Side-chain replacements in a minibinder for a Leucobacter regulator

The target is a winged helix-turn-helix transcriptional regulator from an unclassified Leucobacter, possibly just one domain of it. Its site is largely helical and mixes small nonpolar patches with charged residues. The binder has 81 residues. All structures and binding outcomes here are predicted, and none is measured.

Target: MNPTLLDRLLAISTLFKRNEHRSLKGTSLTAARIQAMQTLFHAGPSSQQALARAMGITPRSISSLIDGLVESGYAIRAADPHDRRAVLVTLTPMAHQEMRVRQLAHAEVSRELVRAIAPEDRAAFDRGLNAVFRKYDEIVRRG

Starting binder: MSIKELLEKFIELVPDQPKLEIYRNALAKKVKSLDEDDEEASEDAVSAVAFMAVNNPEVRENKEIQEVVSELLEKFYEKFE

The predicted pose of the binder on its target:
């Protein structure tokens, strides 16, 4: 008897989380700091207010998170050249390069996963995965 | 549609919400100067789209946006196997 769909999704999620934990071992990076770095990587230089909105967290939480990134050498705060009263958070070149390396590694794994799916099944799998994601978002919203 | 055209369509469809503004603006800059034959630049833009969709239910729940993202990923993988 095959495991249920939810059982299989949970098992795959567990594998991804173990791999993420392994990649962060020995660094000062937490999951929250990685998420902030990902936000900055994709959005570019941003105010703390804009980051808080994008991440759905409080101004106190974003301030603490950015303080940690600055202390660790992953981000800087600098004046916006177009509005001297505004402060922008920017990834350091070292942090930007680290995020690029992580993105490329993620892309390579994604490509391998796609290649494991027979070409004729890929469109149907994509539609099914999207449908499952939408349904689960709805379930979570109901509480 | 080409990769660049699909990226432009995604930007047009993204909901007008404050939390998405910084992502939309950053993506628009990337796409404006995009040479879609540049695999690295294309991957960077596609990964930004994927990041937005995964982290924002209002993006991933929209069927029209999902169809655009699905076609974008298909063309990206086909072009740059």
């Amino acid at each position: 008897m095959n495991p249920t769909l939810l059982d299989r999704l949970l098992a795959i999620s567990t594998l991804f989380k173990r791999n993420e934990h392994r990649s962060l071992k020995g660094t000062s990076l937490t999951a929250a700091r990685i998420q902030a770095m990902q936000t900055l990587f994709h959005a570019g230089p941003s105010s703390q207010q804009a980051l808080a909105r994008a991440m759905g967290i409080t101004p106190r939480s974003i301030s603490s998170l950015i303080d940690g990134l600055v202390e660790s050498g992953y981000a800087i705060r600098a004046a916006d050249p177009h509005d001297r009263r505004a402060v922008l958070v920017t990834l350091t070149p070292m942090a930007h390069q680290e995020m690029r390396v992580r993105q490329l590694a993620h892309a390579e794994v994604s490509r391998e996963l796609v290649r494991a799916i027979a070409p004729e099944d890929r469109a149907a799998f994509d539609r099914g995965l999207n449908a499952v994601f939408r349904k689960y978002d709805e379930i979570v919203r109901r509480g | 549609m080409s990769i660049k055209e699909l990226l432009e369509k995604f930007i047009e469809l993204v909901p007008d919400q404050p939390k998405l503004e910084i992502y939309r603006n950053a993506l628009a800059k990337k796409v404006k100067s995009l040479d879609e034959d540049d695999e690295e630049a294309s991957e960077d833009a596609v990964s930004a789209v994927a990041f937005m969709a995964v982290n924002n239910p209002e993006v991933r729940e929209n069927k029209e946006i999902q169809e655009v993202v699905s076609e974008l990923l298909e063309k990206f993988y086909e072009k740059f196997e």

The binder's second helix lies against target T39, A43, A50 and A54. Its third spans target Q38, H42 and the stretch from R100 to R111, while its fourth and fifth reach the region from D126 to R141. Below, replaced residues are always the binder's, and the partners they touch are the target's. Each mutant is built on and compared with the baseline, the best design so far.

The first mutant combines K19→F and I22→L in the second helix, where K19 grazes R53 and A54, and I22 rests on A43, A50 and A54. The predicted association seems to deteriorate. F19 just reaches A54, and L22 only skims A43, S46 and A50. Leucine's different branching may fit the alanine patch less well, though K19→F could share the blame.

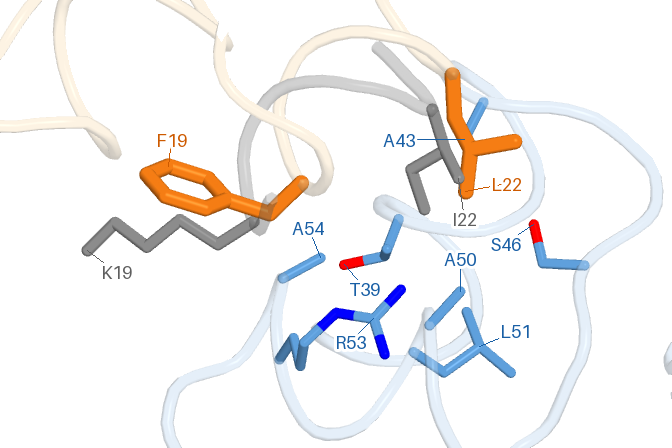
I22→L and K19→F near target A43, A50, R53 and A54, with old side chains gray, new ones orange and target residues blue. Throughout, dashed lines are the polar contacts of just the one model drawn; only those that persist from model to model count as bonds in the text.

I22→E changes that same alanine-facing isoleucine alone. This variant's predicted grip is far looser, and it cannot be placed reliably on the target. Alanines probably give a carboxylate nothing in return for the water it sheds.

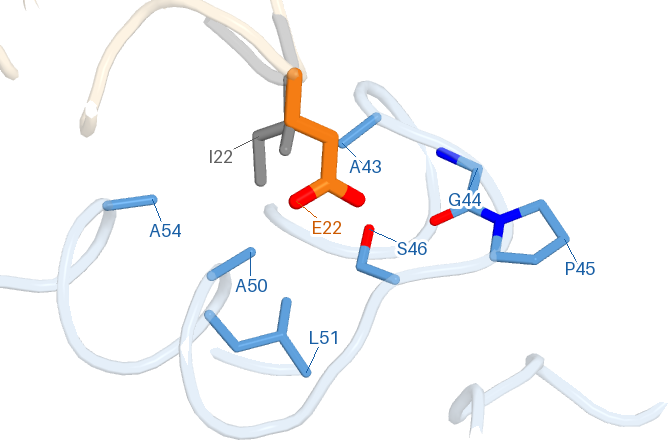
I22→E laid onto the baseline's pose, near target A43, A50 and A54.

Next come V54→I, R60→Q and K63→E. Third-helix V54 brushes F133, fourth-helix R60 lies on F133 and salt-bridges D137, and fifth-helix K63 sits near the like-charged R134. Computed binding stays level. I54 has no lasting contact, Q60 keeps F133, and E63 pairs with R134. The new salt bridge may offset the lost one, or neither may matter much.

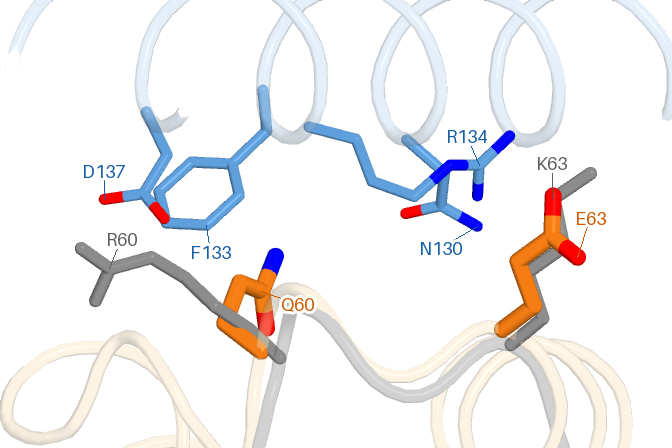
R60→Q and K63→E beside target F133, R134 and D137.

F51→V shrinks a third-helix residue that covers Q38, T39 and H42. The predicted affinity falls. V51 reaches only H42, and binder Y23 slips off A43 and A54, so the cost may include disturbed packing nearby.

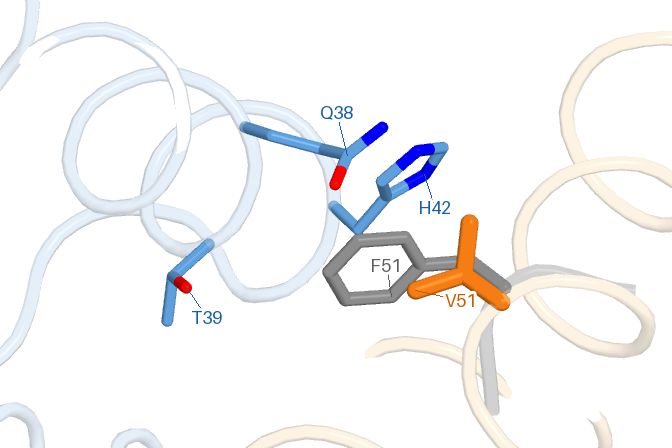
F51→V near target Q38, T39 and H42.

F51→N alters the same ring, together with F76→M and F80→V, two fifth-helix residues at the fringe of R111. Predicted binding is steady. N51 keeps only H42 and M76 has no stable partner, but V80 meets R115, and binder P57, Y77 and E78 gain contacts. These may compensate, or asparagine may suit the partly polar spot better than valine.

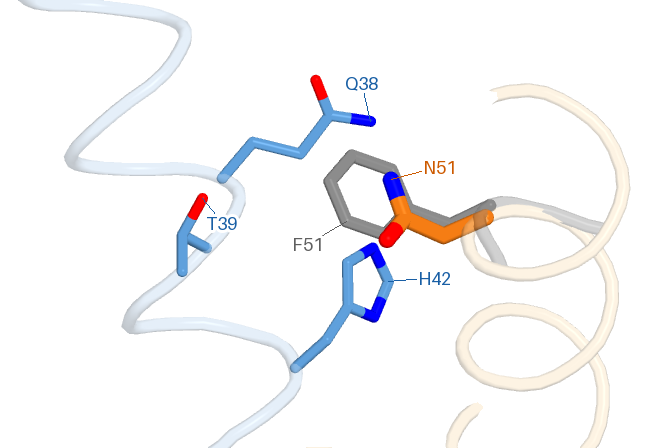
F51→N near target Q38, T39 and H42.

Y23→F removes the hydroxyl from a second-helix ring set against T39, A43 and A54. It improves predicted binding and enters the baseline. F23 keeps those partners and adds H42. The hydroxyl had no evident hydrogen bond to the target, so a purely nonpolar ring probably settles in more easily.

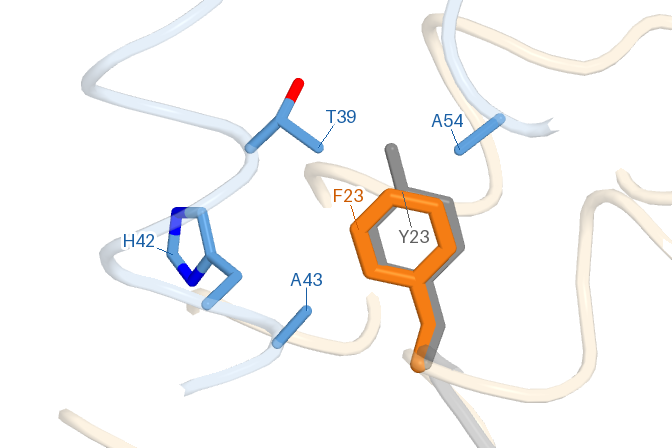
Y23→F among target T39, H42, A43 and A54.

F23→P then replaces that ring and its contacts from T39 to A54. The modelled association seems to deteriorate sharply. P23 retains only a faint touch on A43. Proline covers little of the patch and, lacking a backbone NH, probably strains the helix.

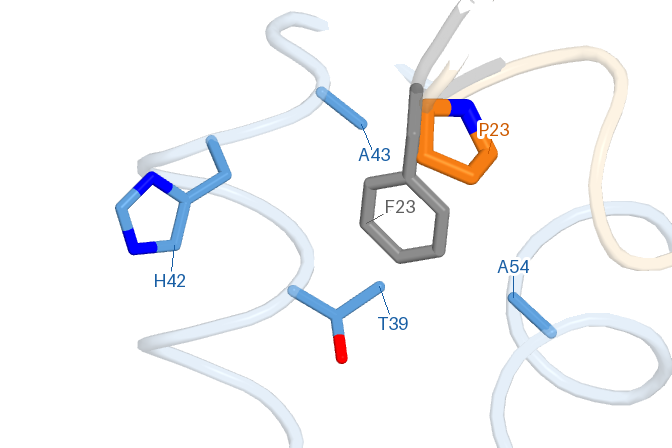
F23→P beside target T39, H42, A43 and A54.

A26→L enlarges a second-helix residue facing A43, while R60→N replaces the partner of F133 and D137. The predicted grip is much looser. L26 adds H42, and N60 hardly reaches F133. Since the earlier Q60 mutant tolerated losing the salt bridge, crowding at 26 is a plausible cause, although neither replacement is isolated.

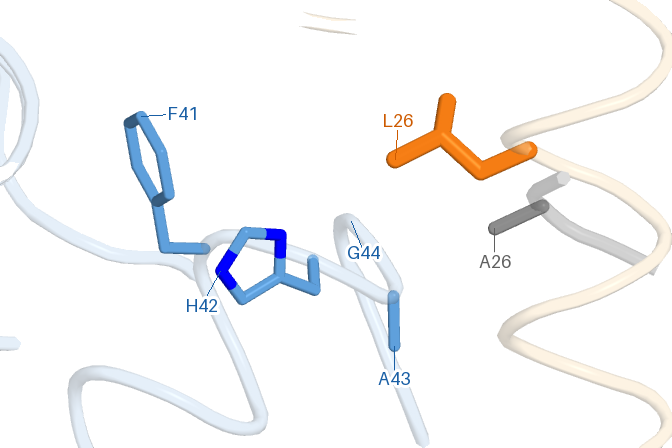
A26→L near target F41, H42 and A43.

R60→M changes the same arginine, alongside S70→K at a fifth-helix serine that hydrogen-bonds to D126 and N130. Binding is predicted to stay level. M60 finds no consistent partner and K70 only grazes D126, while binder N55 gains a hydrogen bond to Q35. The original polar contacts appear dispensable in this combination.

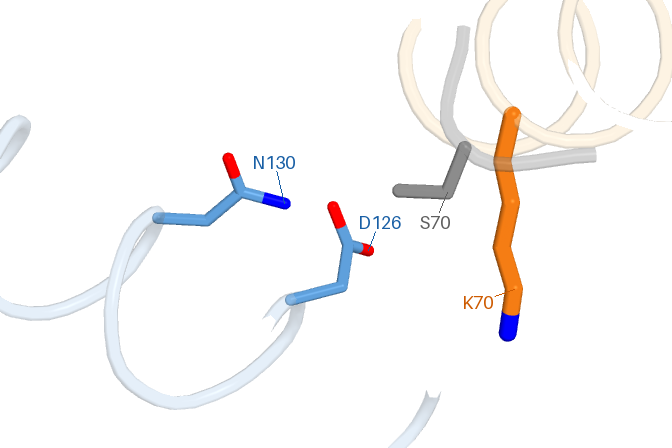
S70→K beside target D126 and N130.

D44→S, S47→T and F51→M all fall on the third helix, where D44 hydrogen-bonds to Q103, S47 leans on it, and F51 spans Q38, T39 and H42. The computed affinity falls steeply, and no dependable bound arrangement emerges. Disturbing both patches at once may be too much, but there are no contacts to identify a culprit.

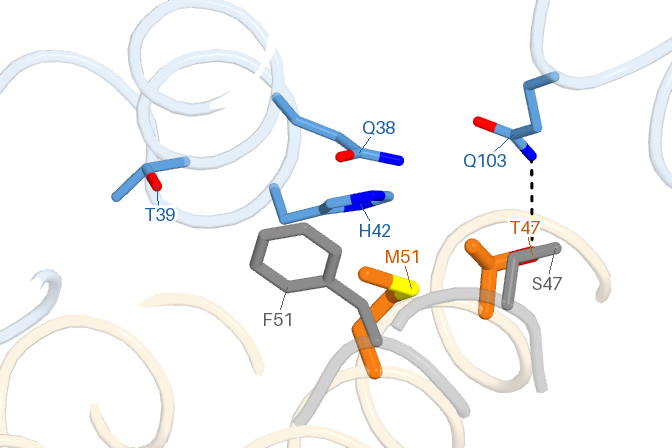
F51→M and S47→T near target Q38, T39, H42 and Q103.

The next mutant carries P57→Y, R60→K and Q66→Y. In the fourth helix, P57 skims D137 and R60 engages F133 and D137; in the fifth, Q66 contacts N130 and hydrogen-bonds to R134. Predicted binding is lower. Y57 reaches D137 and R141, K60 keeps only F133, and Y66 bonds to N130 but leaves R134. The rings may fit this polar surface poorly, and binder E39 also loses its salt bridge to R111.

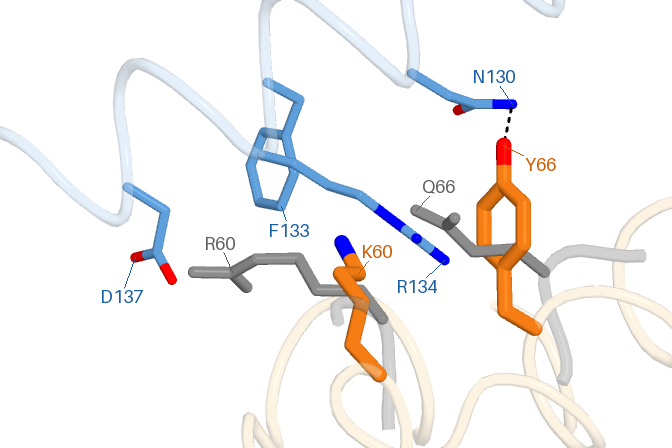
Q66→Y and R60→K near target N130, F133, R134 and D137.

E43→L, E61→A and K63→E come together. Third-helix E43 salt-bridges R100, hydrogen-bonds to Q103 and touches A107. Fourth-helix E61 pairs with R141 but sits near the like-charged D137, and K63 grazes R134. The set greatly improves predicted binding and becomes part of the baseline. L43 lies against Q103 and A107, while A61 and E63 just brush R134. Nonpolar packing at 43 and relief of charge repulsion are likely contributors, but their shares cannot be separated.

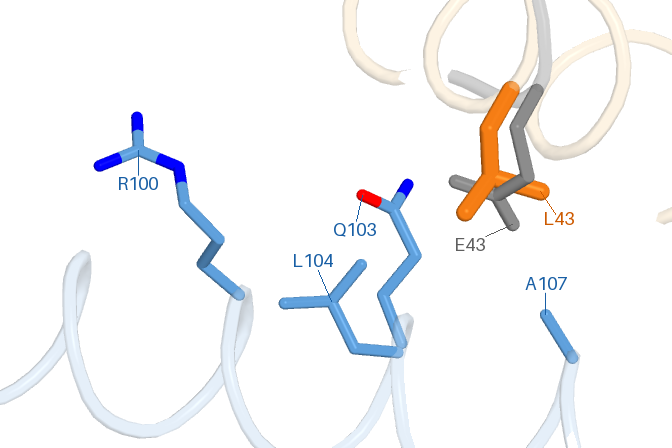
E43→L among target R100, Q103, L104 and A107.

D44→H and N55→S replace third-helix residues hydrogen-bonded to Q103 and Q35, respectively. The predicted association seems to hold. H44 rests against F41 and Q103 and bonds to the F41 backbone, while S55 loses touch with the target. Gain and loss may cancel.

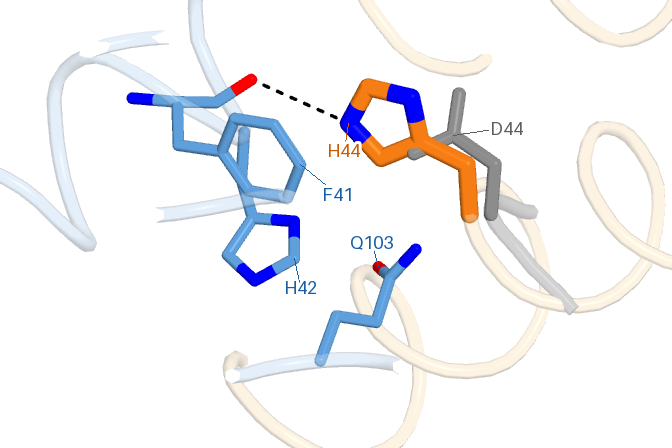
D44→H near target F41, H42 and Q103.

N55→F again changes the partner of Q35, joined by F76→V and, at the chain's end, E81→W; F76 and E81 lightly touch R111 and R115, respectively. The modelled grip is looser. F55 and V76 make no sustained contact. W81 spreads across A107, S110 and R111 as binder L43 loses Q103 and A107, suggesting that tryptophan displaces a more useful contact.

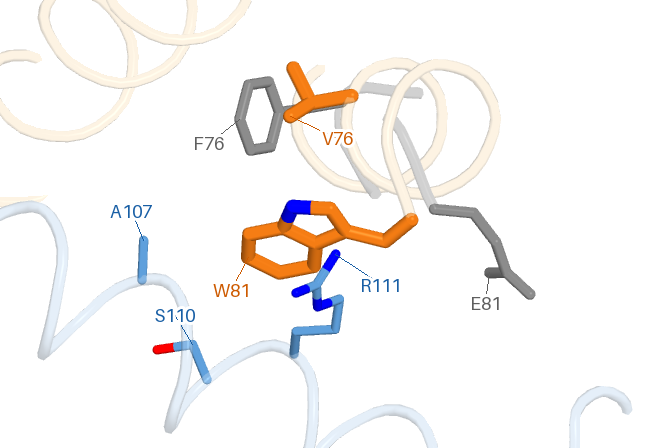
E81→W and F76→V near target A107, S110 and R111.

P18→V changes a second-helix residue at the edge of R53. It comes with E40→I and A48→V in the third helix, where E40 has no regular partner and A48 meets H42. Predicted binding stays level. V18 rests on R53, I40 grazes R100, and V48 keeps H42. Extra nonpolar bulk here seems to buy little.

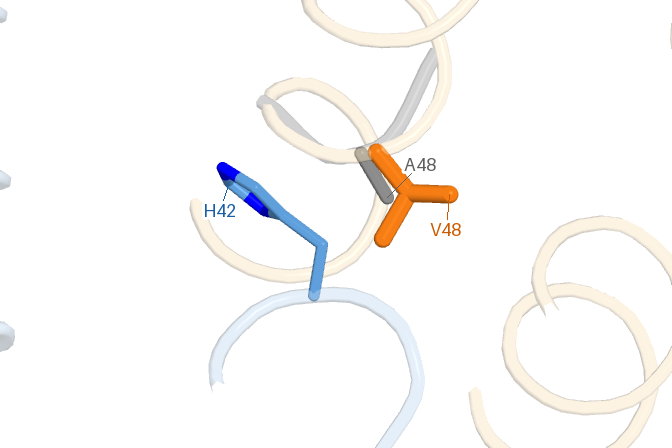
A48→V beside target H42.

D44→N and R60→M each remove a charge, from the residue bonded to Q103 and the one engaging F133 and D137. The predicted affinity rises, and both join the baseline. N44 preserves the hydrogen bond, M60 lies on F133, and binder A61 settles against F133 and D137. Closer nonpolar packing may help, but R60→M was part of a neutral mutant earlier, so the gain may depend on N44 or the changed surroundings.

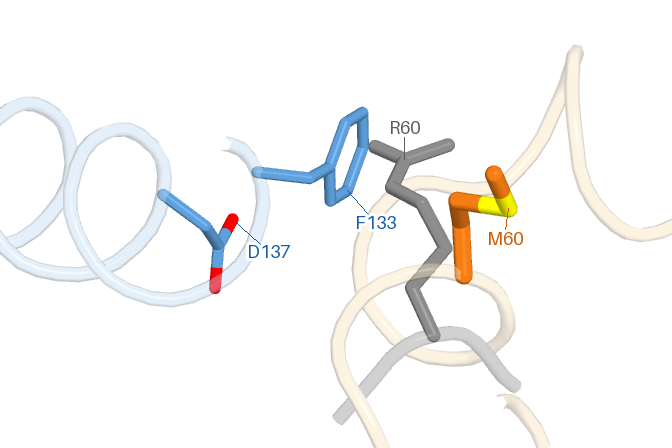
R60→M beside target F133 and D137.

F23→L and A61→S alter the ring on T39, H42, A43 and A54 and the alanine on F133 and D137. Computed binding is steady. L23 keeps only H42 and A43, while S61 retains its partners and hydrogen-bonds to D137. Leucine may be an adequate nonpolar substitute, or the new bond may mask a loss.

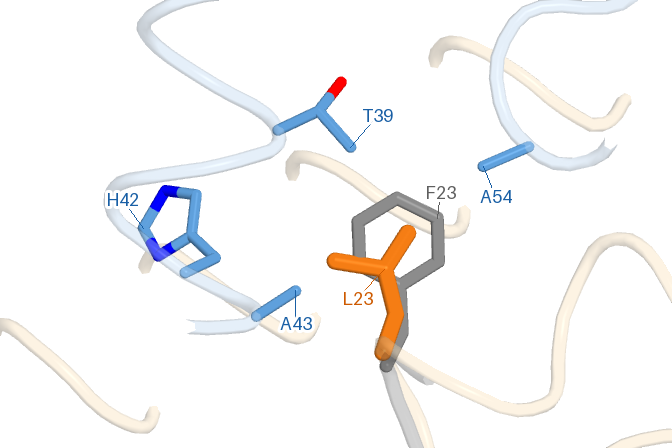
F23→L among target T39, H42, A43 and A54.

F51→M, Q66→E and F80→Y follow. F51 now covers Q35, Q38, T39 and H42, Q66 hydrogen-bonds to R134 and the N130 backbone, and F80 brushes R111. The combination weakens predicted binding. M51 keeps only Q38 and H42, E66 salt-bridges R134 but loses the backbone bond, and Y80 makes a backbone hydrogen bond with R111. The additions apparently do not repay these losses and binder A61's departure from F133 and D137.

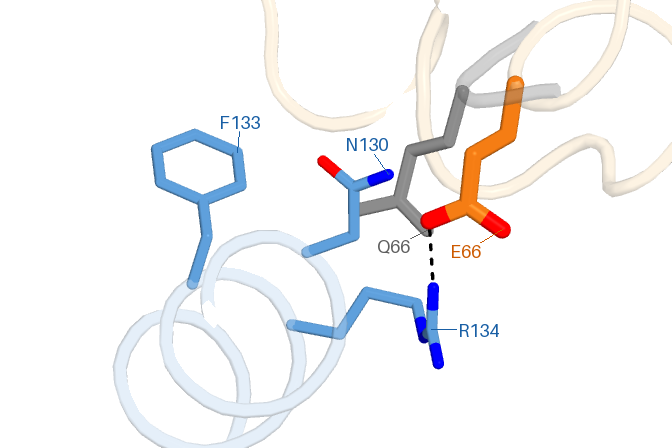
Q66→E near target N130, F133 and R134.

I22→F and L43→R change the isoleucine on A43, A50 and A54 and the leucine now against Q103, L104 and A107. The predicted association seems to deteriorate severely. F22 adds S46, but binder F23 loses T39 and A43. R43 keeps only L104 and approaches the like-charged R111, whose salt bridge to binder E39 disappears. Crowding and repulsion are both plausible causes.

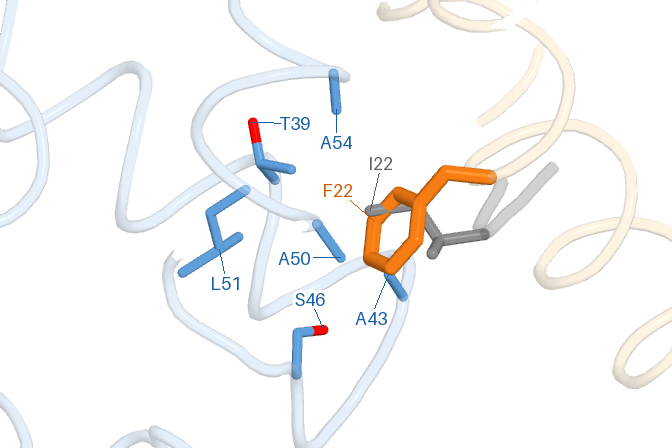
I22→F near target A43, S46, A50 and A54.

The best design overall carries Y23→F, E43→L, D44→N, R60→M, E61→A and K63→E. It is predicted to bind far better than the starting binder, with a confidently modelled interface.

Final binder: MSIKELLEKFIELVPDQPKLEIFRNALAKKVKSLDEDDEEASLNAVSAVAFMAVNNPEVMANEEIQEVVSELLEKFYEKFE

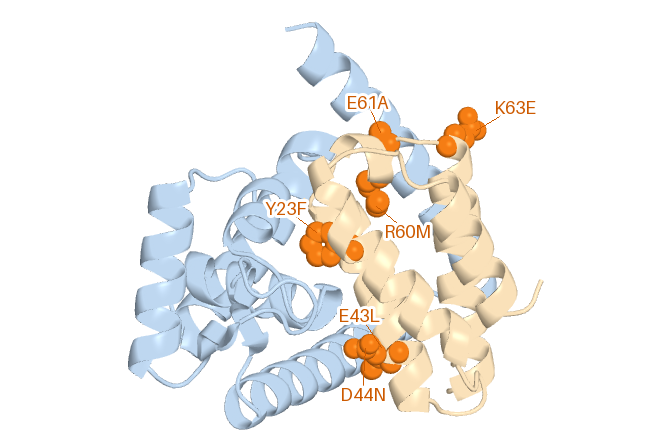
The final complex, with the target pale blue, the binder pale orange and side chains that differ from the start as orange spheres.

The predictions favor well-fitted nonpolar side chains on the target's patch of T39, H42, A43, A50 and A54. That means isoleucine at binder position 22, phenylalanine or possibly leucine at 23, and alanine at 26. Phenylalanine at 51 extends the coverage to target Q35 and Q38, though one combination tolerates asparagine. Along target Q103, L104 and A107, the favored design has leucine at 43 and a neutral hydrogen-bonding residue at 44. At the far end, it places methionine at 60 and alanine at 61 against target F133, with glutamine at 66 bonding to target N130 and R134. Of the retained replacements, only Y23→F is supported in isolation.

The predictions most clearly disfavor glutamate at binder position 22 and proline at 23. Combined mutants also caution against extra bulk at 22, 26 or 81, positive charge at 43, and like charges facing target R134 or D137. Salt bridges alone are a poor guide, since the best design gives up those originally made by binder positions 43, 60 and 61.